Nanobody substitutions against a DUF1364 domain-containing protein from Gilliamella

Target sequence: MMIKQVIYRNSKWLDAVKSIEYCVLCGCYCQTQPAHRNEGKGMGMKTDDCACAALCNQCHYQIDNGKELTREERRILLDKAIVLTIIQLARRGKIGVMKA

Starting nanobody (the binder), numbered sequentially along its chain: QVQLQESGGGLVQAGGSLRLSCAGSGRLSDNFIVAWFRQAPGKEREFVSSILLLGNIPVYRDSVKGRFTIARDNAANAVYLQMNSLKPEDTAVYYCAAGVDSGDWDYWGQGTQVTVSS

All structures and binding outcomes here are computational estimates, and none has been measured.

1. Problem: What happens when the starting binder takes N31S in CDR1 and G55L in CDR2? Solution: The predicted effect is strongly negative. Originally, N31 makes a backbone hydrogen bond to target K80, and G55 grazes target E68 and L69. The variant cannot be placed reliably on the target. Leucine may need more room than glycine leaves, but neither substitution can be blamed individually.

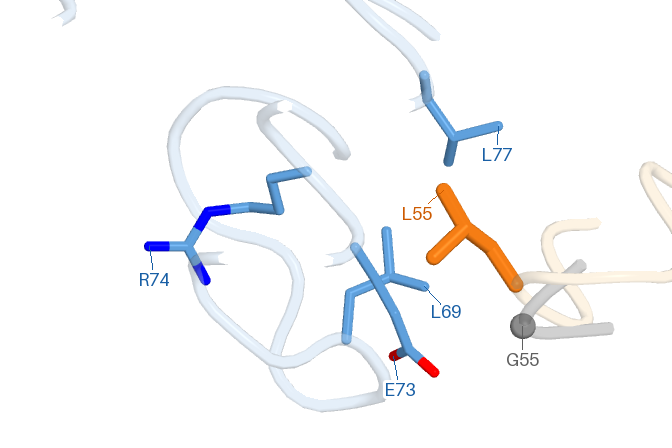
G55L on the earlier design's pose near target L69, E73, R74 and L77, with the old side chain gray, the new one orange and target residues blue. In every panel, a dashed line is a polar contact in that particular model; the text goes by what most predictions agree on, which may be fewer bonds.

2. Problem: How does G103R in CDR3 compare with the starting design? Solution: It comes out behind in the prediction. G103 only skims target Y22, and with arginine the binding arrangement becomes uncertain. A long, charged side chain may be hard to accommodate here.

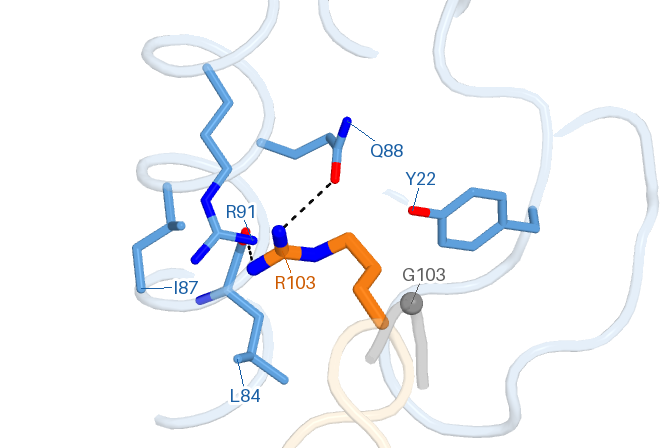
G103R with target Y22, L84, Q88 and R91.

3. Problem: What does S102P do in the same loop? Solution: It brings a large predicted gain and becomes the parent sequence, the best design so far. S102 rests against target Y22 and hydrogen-bonds to the backbone of C23 and V24, whereas proline lies against V24 and G27. Binder I57 also picks up target E68, although the N31 bond to target K80 and the D104 salt bridge to target R91 disappear. The rigid, nonpolar ring probably fits the target loop and steadies CDR3 well enough to outweigh those losses.

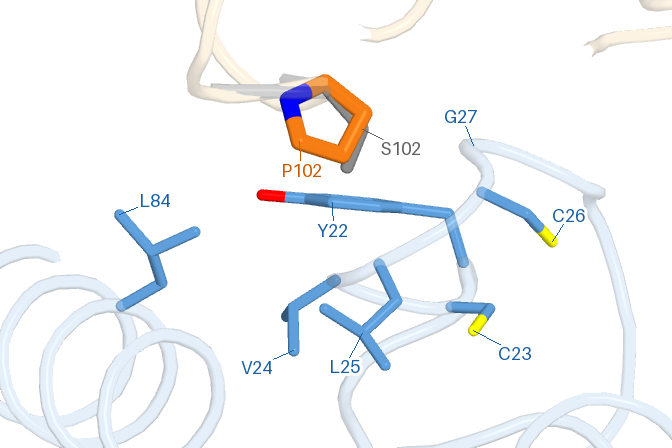
S102P with target residues Y22 through G27 and L84.

4. Problem: With that proline in place, how does G103L fare? Solution: The predicted loss is large. Leucine replaces glycine's glancing contact with fuller contact against target Y22 and Q88. Binder N31 recovers its bond to target K80, and L54 meets target I76. These additions do not explain the loss, though the larger side chain may strain the loop.

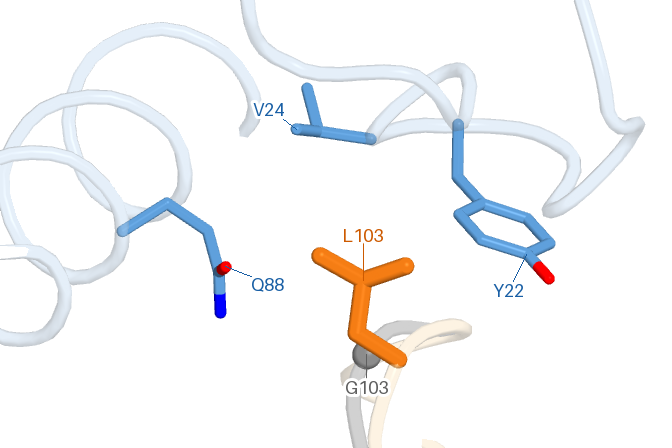
G103L with target Y22, V24 and Q88.

5. Problem: What follows from combining I33R in CDR1 with P58D in CDR2? Solution: The pair is computed to be unfavorable. Arginine keeps isoleucine's contacts with target L25 and C26 and adds hydrogen bonds to the backbone of V24 and L25. Binder P58 hardly reaches target Q58, while the aspartate makes a backbone hydrogen bond to Q62. The binder shifts, gaining contacts through V59, P102 and W105 but losing those of F47, L54 and I57 with target G27, E73 and E68, respectively. The new seating may be poorer, but we cannot say which substitution causes it.

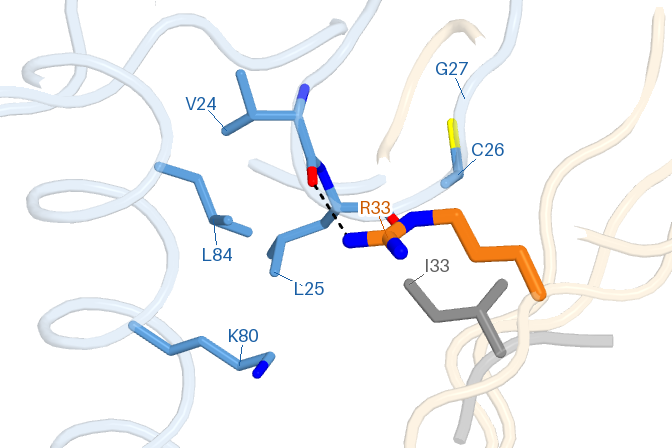
I33R with target V24, L25, C26, G27 and K80.

6. Problem: How does CDR3 respond to V100Y together with G103A? Solution: The predicted effect is positive, and both enter the parent sequence. Tyrosine preserves valine's backbone hydrogen bond to target K80 and adds contact with K80 and L84. Alanine settles against target Y22, which glycine only brushes. Binder N31 regains target K80 and L54 gains I76, while I57 leaves E68. A ring covering nonpolar helix surface and a methyl group filling a small gap could both help, so the credit stays with the pair.

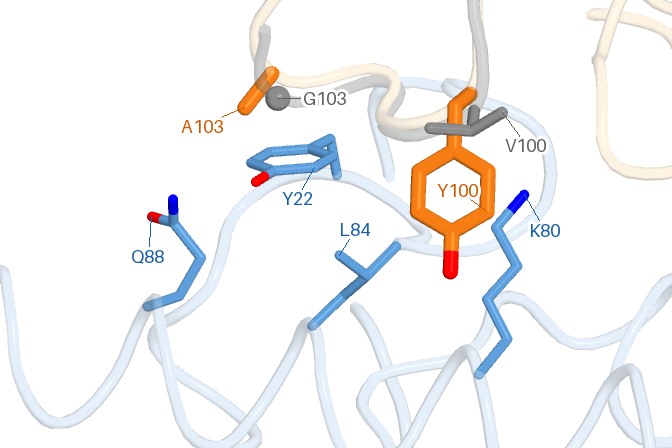
V100Y and G103A with target Y22, K80, L84 and Q88.

7. Problem: What is the effect of V59P in CDR2? Solution: The variant falls behind in the prediction. Valine touches target C26, and proline touches both C26 and C28, but binder I57 loses target L69. Proline restricts the backbone and removes its amide hydrogen, which may disturb this stretch of CDR2.

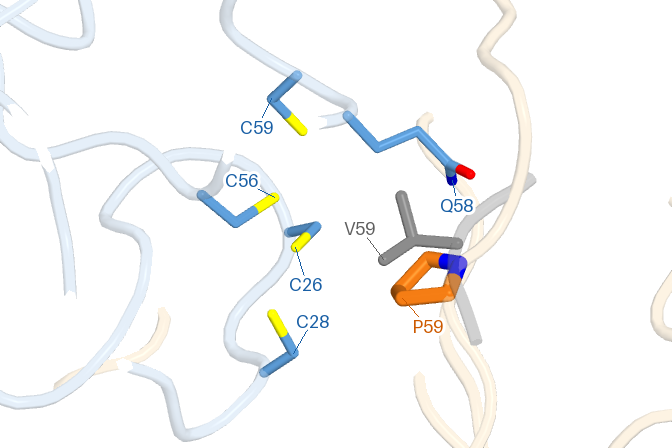
V59P with target C26, C28, Q58 and C59.

8. Problem: What does Y100F, which removes a hydroxyl group in CDR3, change? Solution: It is predicted to be tolerated, with essentially no difference, and the parent sequence keeps tyrosine. Both residues make the backbone hydrogen bond to target K80 and lie against K80 and L84. The hydroxyl therefore appears dispensable.

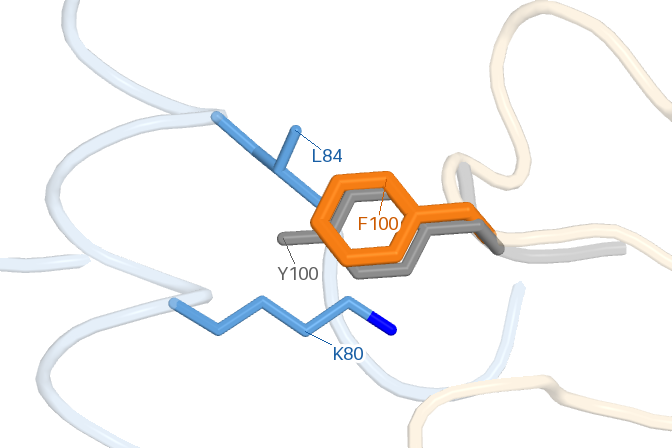
Y100F with target K80 and L84.

9. Problem: Does L54I in CDR2 make a difference? Solution: The predicted effect is neutral, so leucine stays. Either side chain meets target E73, I76 and L77. This largely nonpolar patch of helix seems to accept a medium aliphatic residue wherever its branch falls.

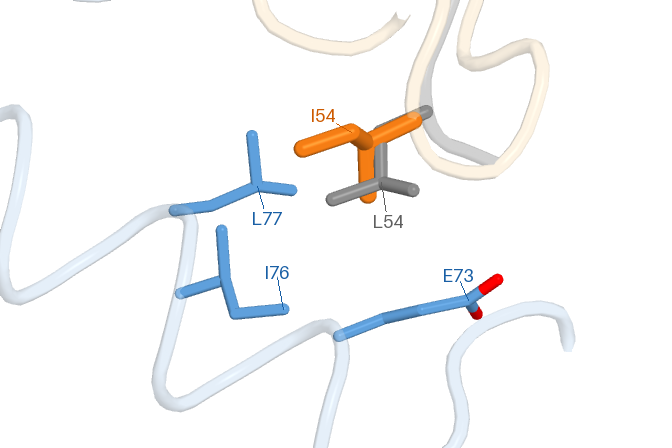
L54I with target E73, I76 and L77.

10. Problem: How do V59W in CDR2 and D101I in CDR3 perform together? Solution: They are predicted to be very damaging. In the parent sequence, V59 contacts target C26 and D101 contacts target L84, but the variant yields no dependable model of the complex. Tryptophan could crowd the target loop, or losing aspartate could unsettle CDR3, and the two possibilities cannot be separated.

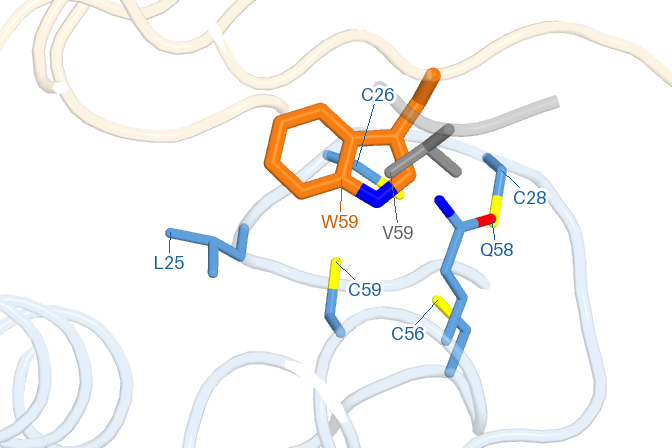
V59W with target L25, C26, C28, Q58 and C59.

11. Problem: Where does A103W in CDR3 leave the design? Solution: It comes out far behind in the prediction. Alanine touches target Y22, while tryptophan extends to L84 and Q88 as well. Wider contact does not itself account for a loss. Taken with arginine and leucine at this position, the result suggests that the loop fits best with very little side chain here.

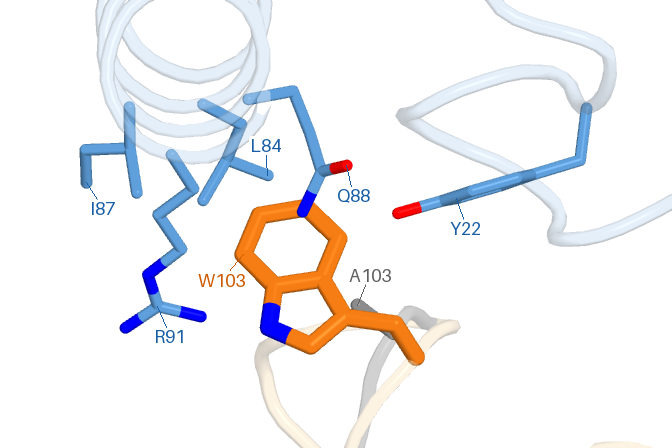
A103W with target Y22, L84, Q88 and R91.

12. Problem: What happens when CDR2 takes both L54Y and V59F? Solution: The combination is computed to be highly unfavorable. Tyrosine retains leucine's contacts with target E73 and L77 but misses I76. Phenylalanine reaches beyond valine's partner, target C26, to Q58 and C59. Meanwhile, binder L52 loses target C26, and binder Y60 loses its backbone hydrogen bond to target Q58. One or both rings may be prying CDR2 out of position.

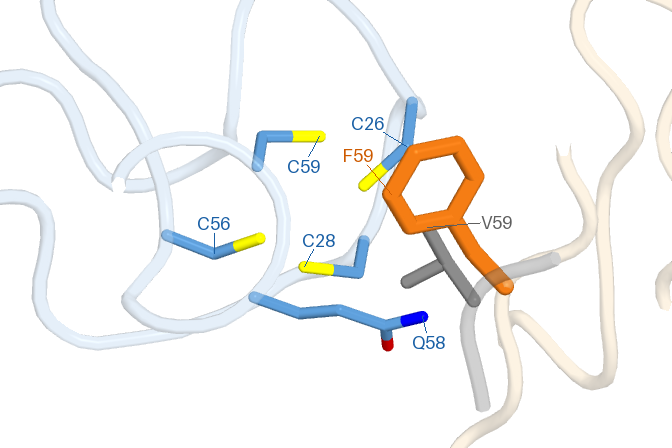
V59F with target C26, C28, Q58 and C59.

13. Problem: What is the consequence of D101E in CDR3? Solution: The predicted effect is negative. Aspartate and glutamate carry the same charge and both rest against target L84, so the contacts offer no explanation. The shorter side chain may simply suit the loop's shape better.

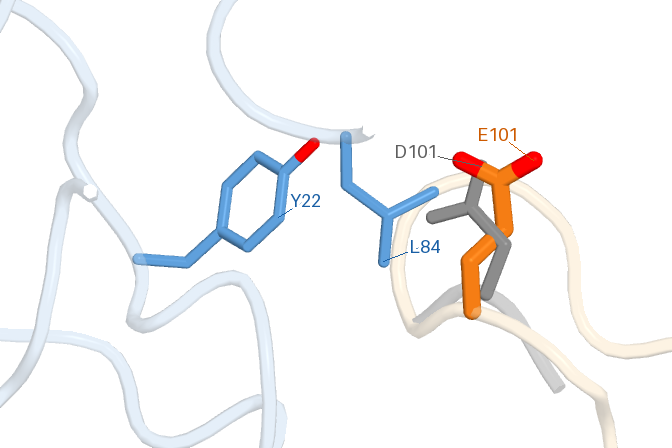
D101E with target Y22 and L84.

14. Problem: How does the binder respond to S50Y in CDR2? Solution: A large loss is predicted. Serine hydrogen-bonds to the backbone of target C26, whereas the tyrosine variant has no trustworthy placement. Tyrosine also has a hydroxyl, but holds it at the far end of a ring that probably cannot fit so close to the target backbone.

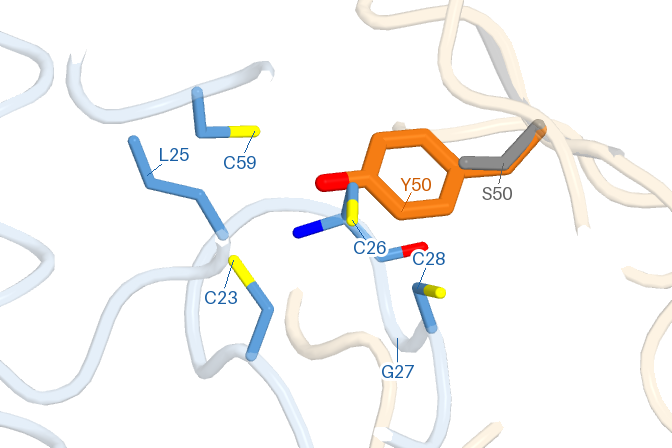
S50Y on the earlier design's pose, with target C23, L25, C26, G27 and C28.

15. Problem: What does A103T do in CDR3? Solution: It is computed to be unfavorable. Threonine keeps alanine's contact with target Y22 and adds a hydrogen bond to Q88. That bond apparently fails to repay the cost of a larger, branched side chain, consistent with the other enlargements beyond alanine.

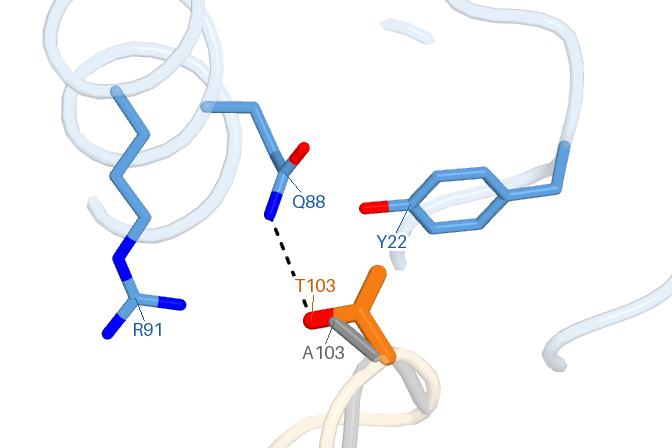
A103T with target Y22, Q88 and R91.

16. Problem: What comes of I33V in CDR1? Solution: It is predicted to be advantageous and joins the parent sequence. Isoleucine lies against target L25, whereas valine lies against C26, and binder L52 gives up target L77. The contacts alone do not explain the gain. Removing a carbon while staying nonpolar may let the target loop sit more comfortably.

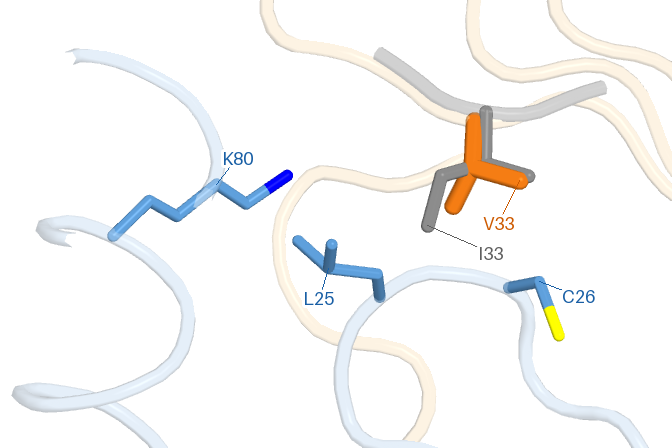
I33V with target L25, C26 and K80.

17. Problem: How does G55W in CDR2 fare? Solution: It comes out behind in the prediction. Glycine only grazes target L69 and E73, while tryptophan covers those residues along with I76 and L77. Binder L54, however, loses target E73, I76 and L77. Tryptophan seems to displace a neighbor that already serves this patch well, and the returning salt bridge from binder D104 to target R91 does not compensate.

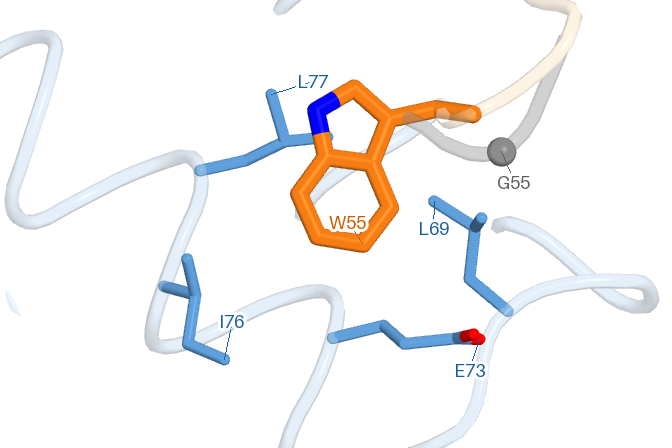
G55W with target L69, E73, I76 and L77.

18. Problem: What is the result of S50R in CDR2? Solution: The predicted effect is strongly negative. Like serine, arginine hydrogen-bonds to the backbone of target C26, and it also presses against C26 and G27. Yet binder V33 loses target C26, and framework F47 loses target G27. As with tyrosine, bulk at this position probably keeps the target loop from nestling among its neighbors.

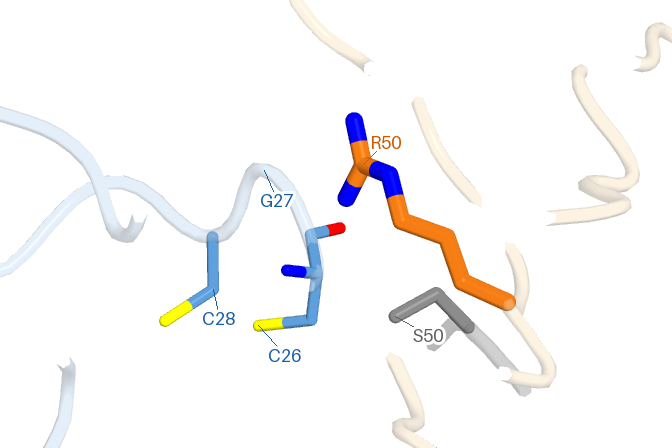
S50R with target C26, G27 and C28.

19. Problem: What happens if P102S restores the original serine in CDR3? Solution: The reversal is predicted to be very damaging. Proline now contacts target Y22, V24, L25 and G27, and serine trades these for hydrogen bonds to the backbone of C23 and V24. The comparison in both directions supports the inference that proline's shape and rigidity matter more here than serine's hydrogen bonds.

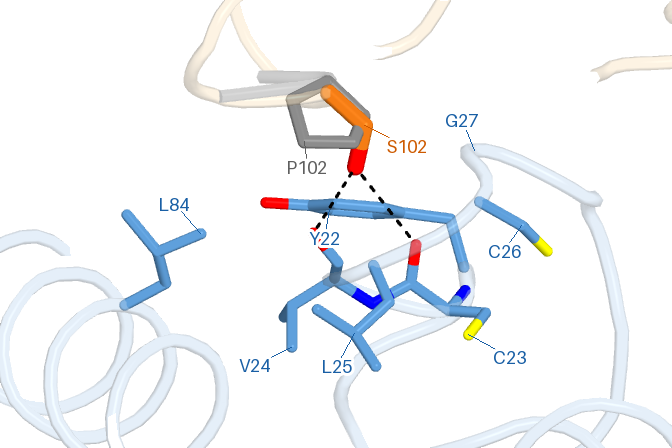
P102S with target residues Y22 through G27 and L84.

The best design carries I33V, V100Y, S102P and G103A. It comes out far ahead of the start in the prediction, and its interface is modelled with confidence.

Final sequence: QVQLQESGGGLVQAGGSLRLSCAGSGRLSDNFVVAWFRQAPGKEREFVSSILLLGNIPVYRDSVKGRFTIARDNAANAVYLQMNSLKPEDTAVYYCAAGYDPADWDYWGQGTQVTVSS

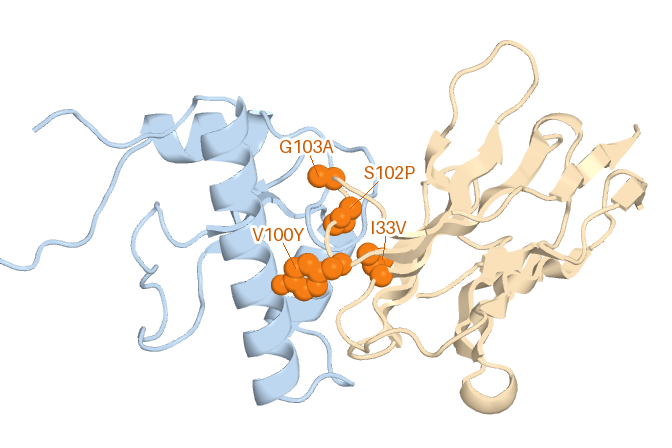
The whole final complex, with the target pale blue, the binder pale orange and side chains that differ from the start as orange spheres.

What does this target want from a binder? The predictions favor a close, mostly nonpolar fit around its loop from Y22 to C28. Binder V33, F47, L52 and V59 surround that loop, with a small serine at 50 bonding to the backbone of target C26. Proline at binder position 102 has the clearest support, and its neighbor at 103 should stay small, as alanine does against target Y22.

Along the target helices, the predictions favor leucine or isoleucine at binder position 54, facing E73, I76 and L77. Tyrosine or phenylalanine serves at 100 beside target K80, and aspartate is preferred to glutamate at 101 beside target L84. Binder I57 meets target Q62 and L69, while backbone hydrogen bonds link binder N31 and Y100 to target K80, and binder Y60 to target Q58.

The predictions argue against bulk at binder positions 50, 55 and 103, and against proline at 59. Aromatic residues at 59 are also suspect, though they appear only alongside other substitutions. An added hydrogen bond or a broader contact is no guarantee of a predicted gain, especially when it displaces a neighbor that already fits.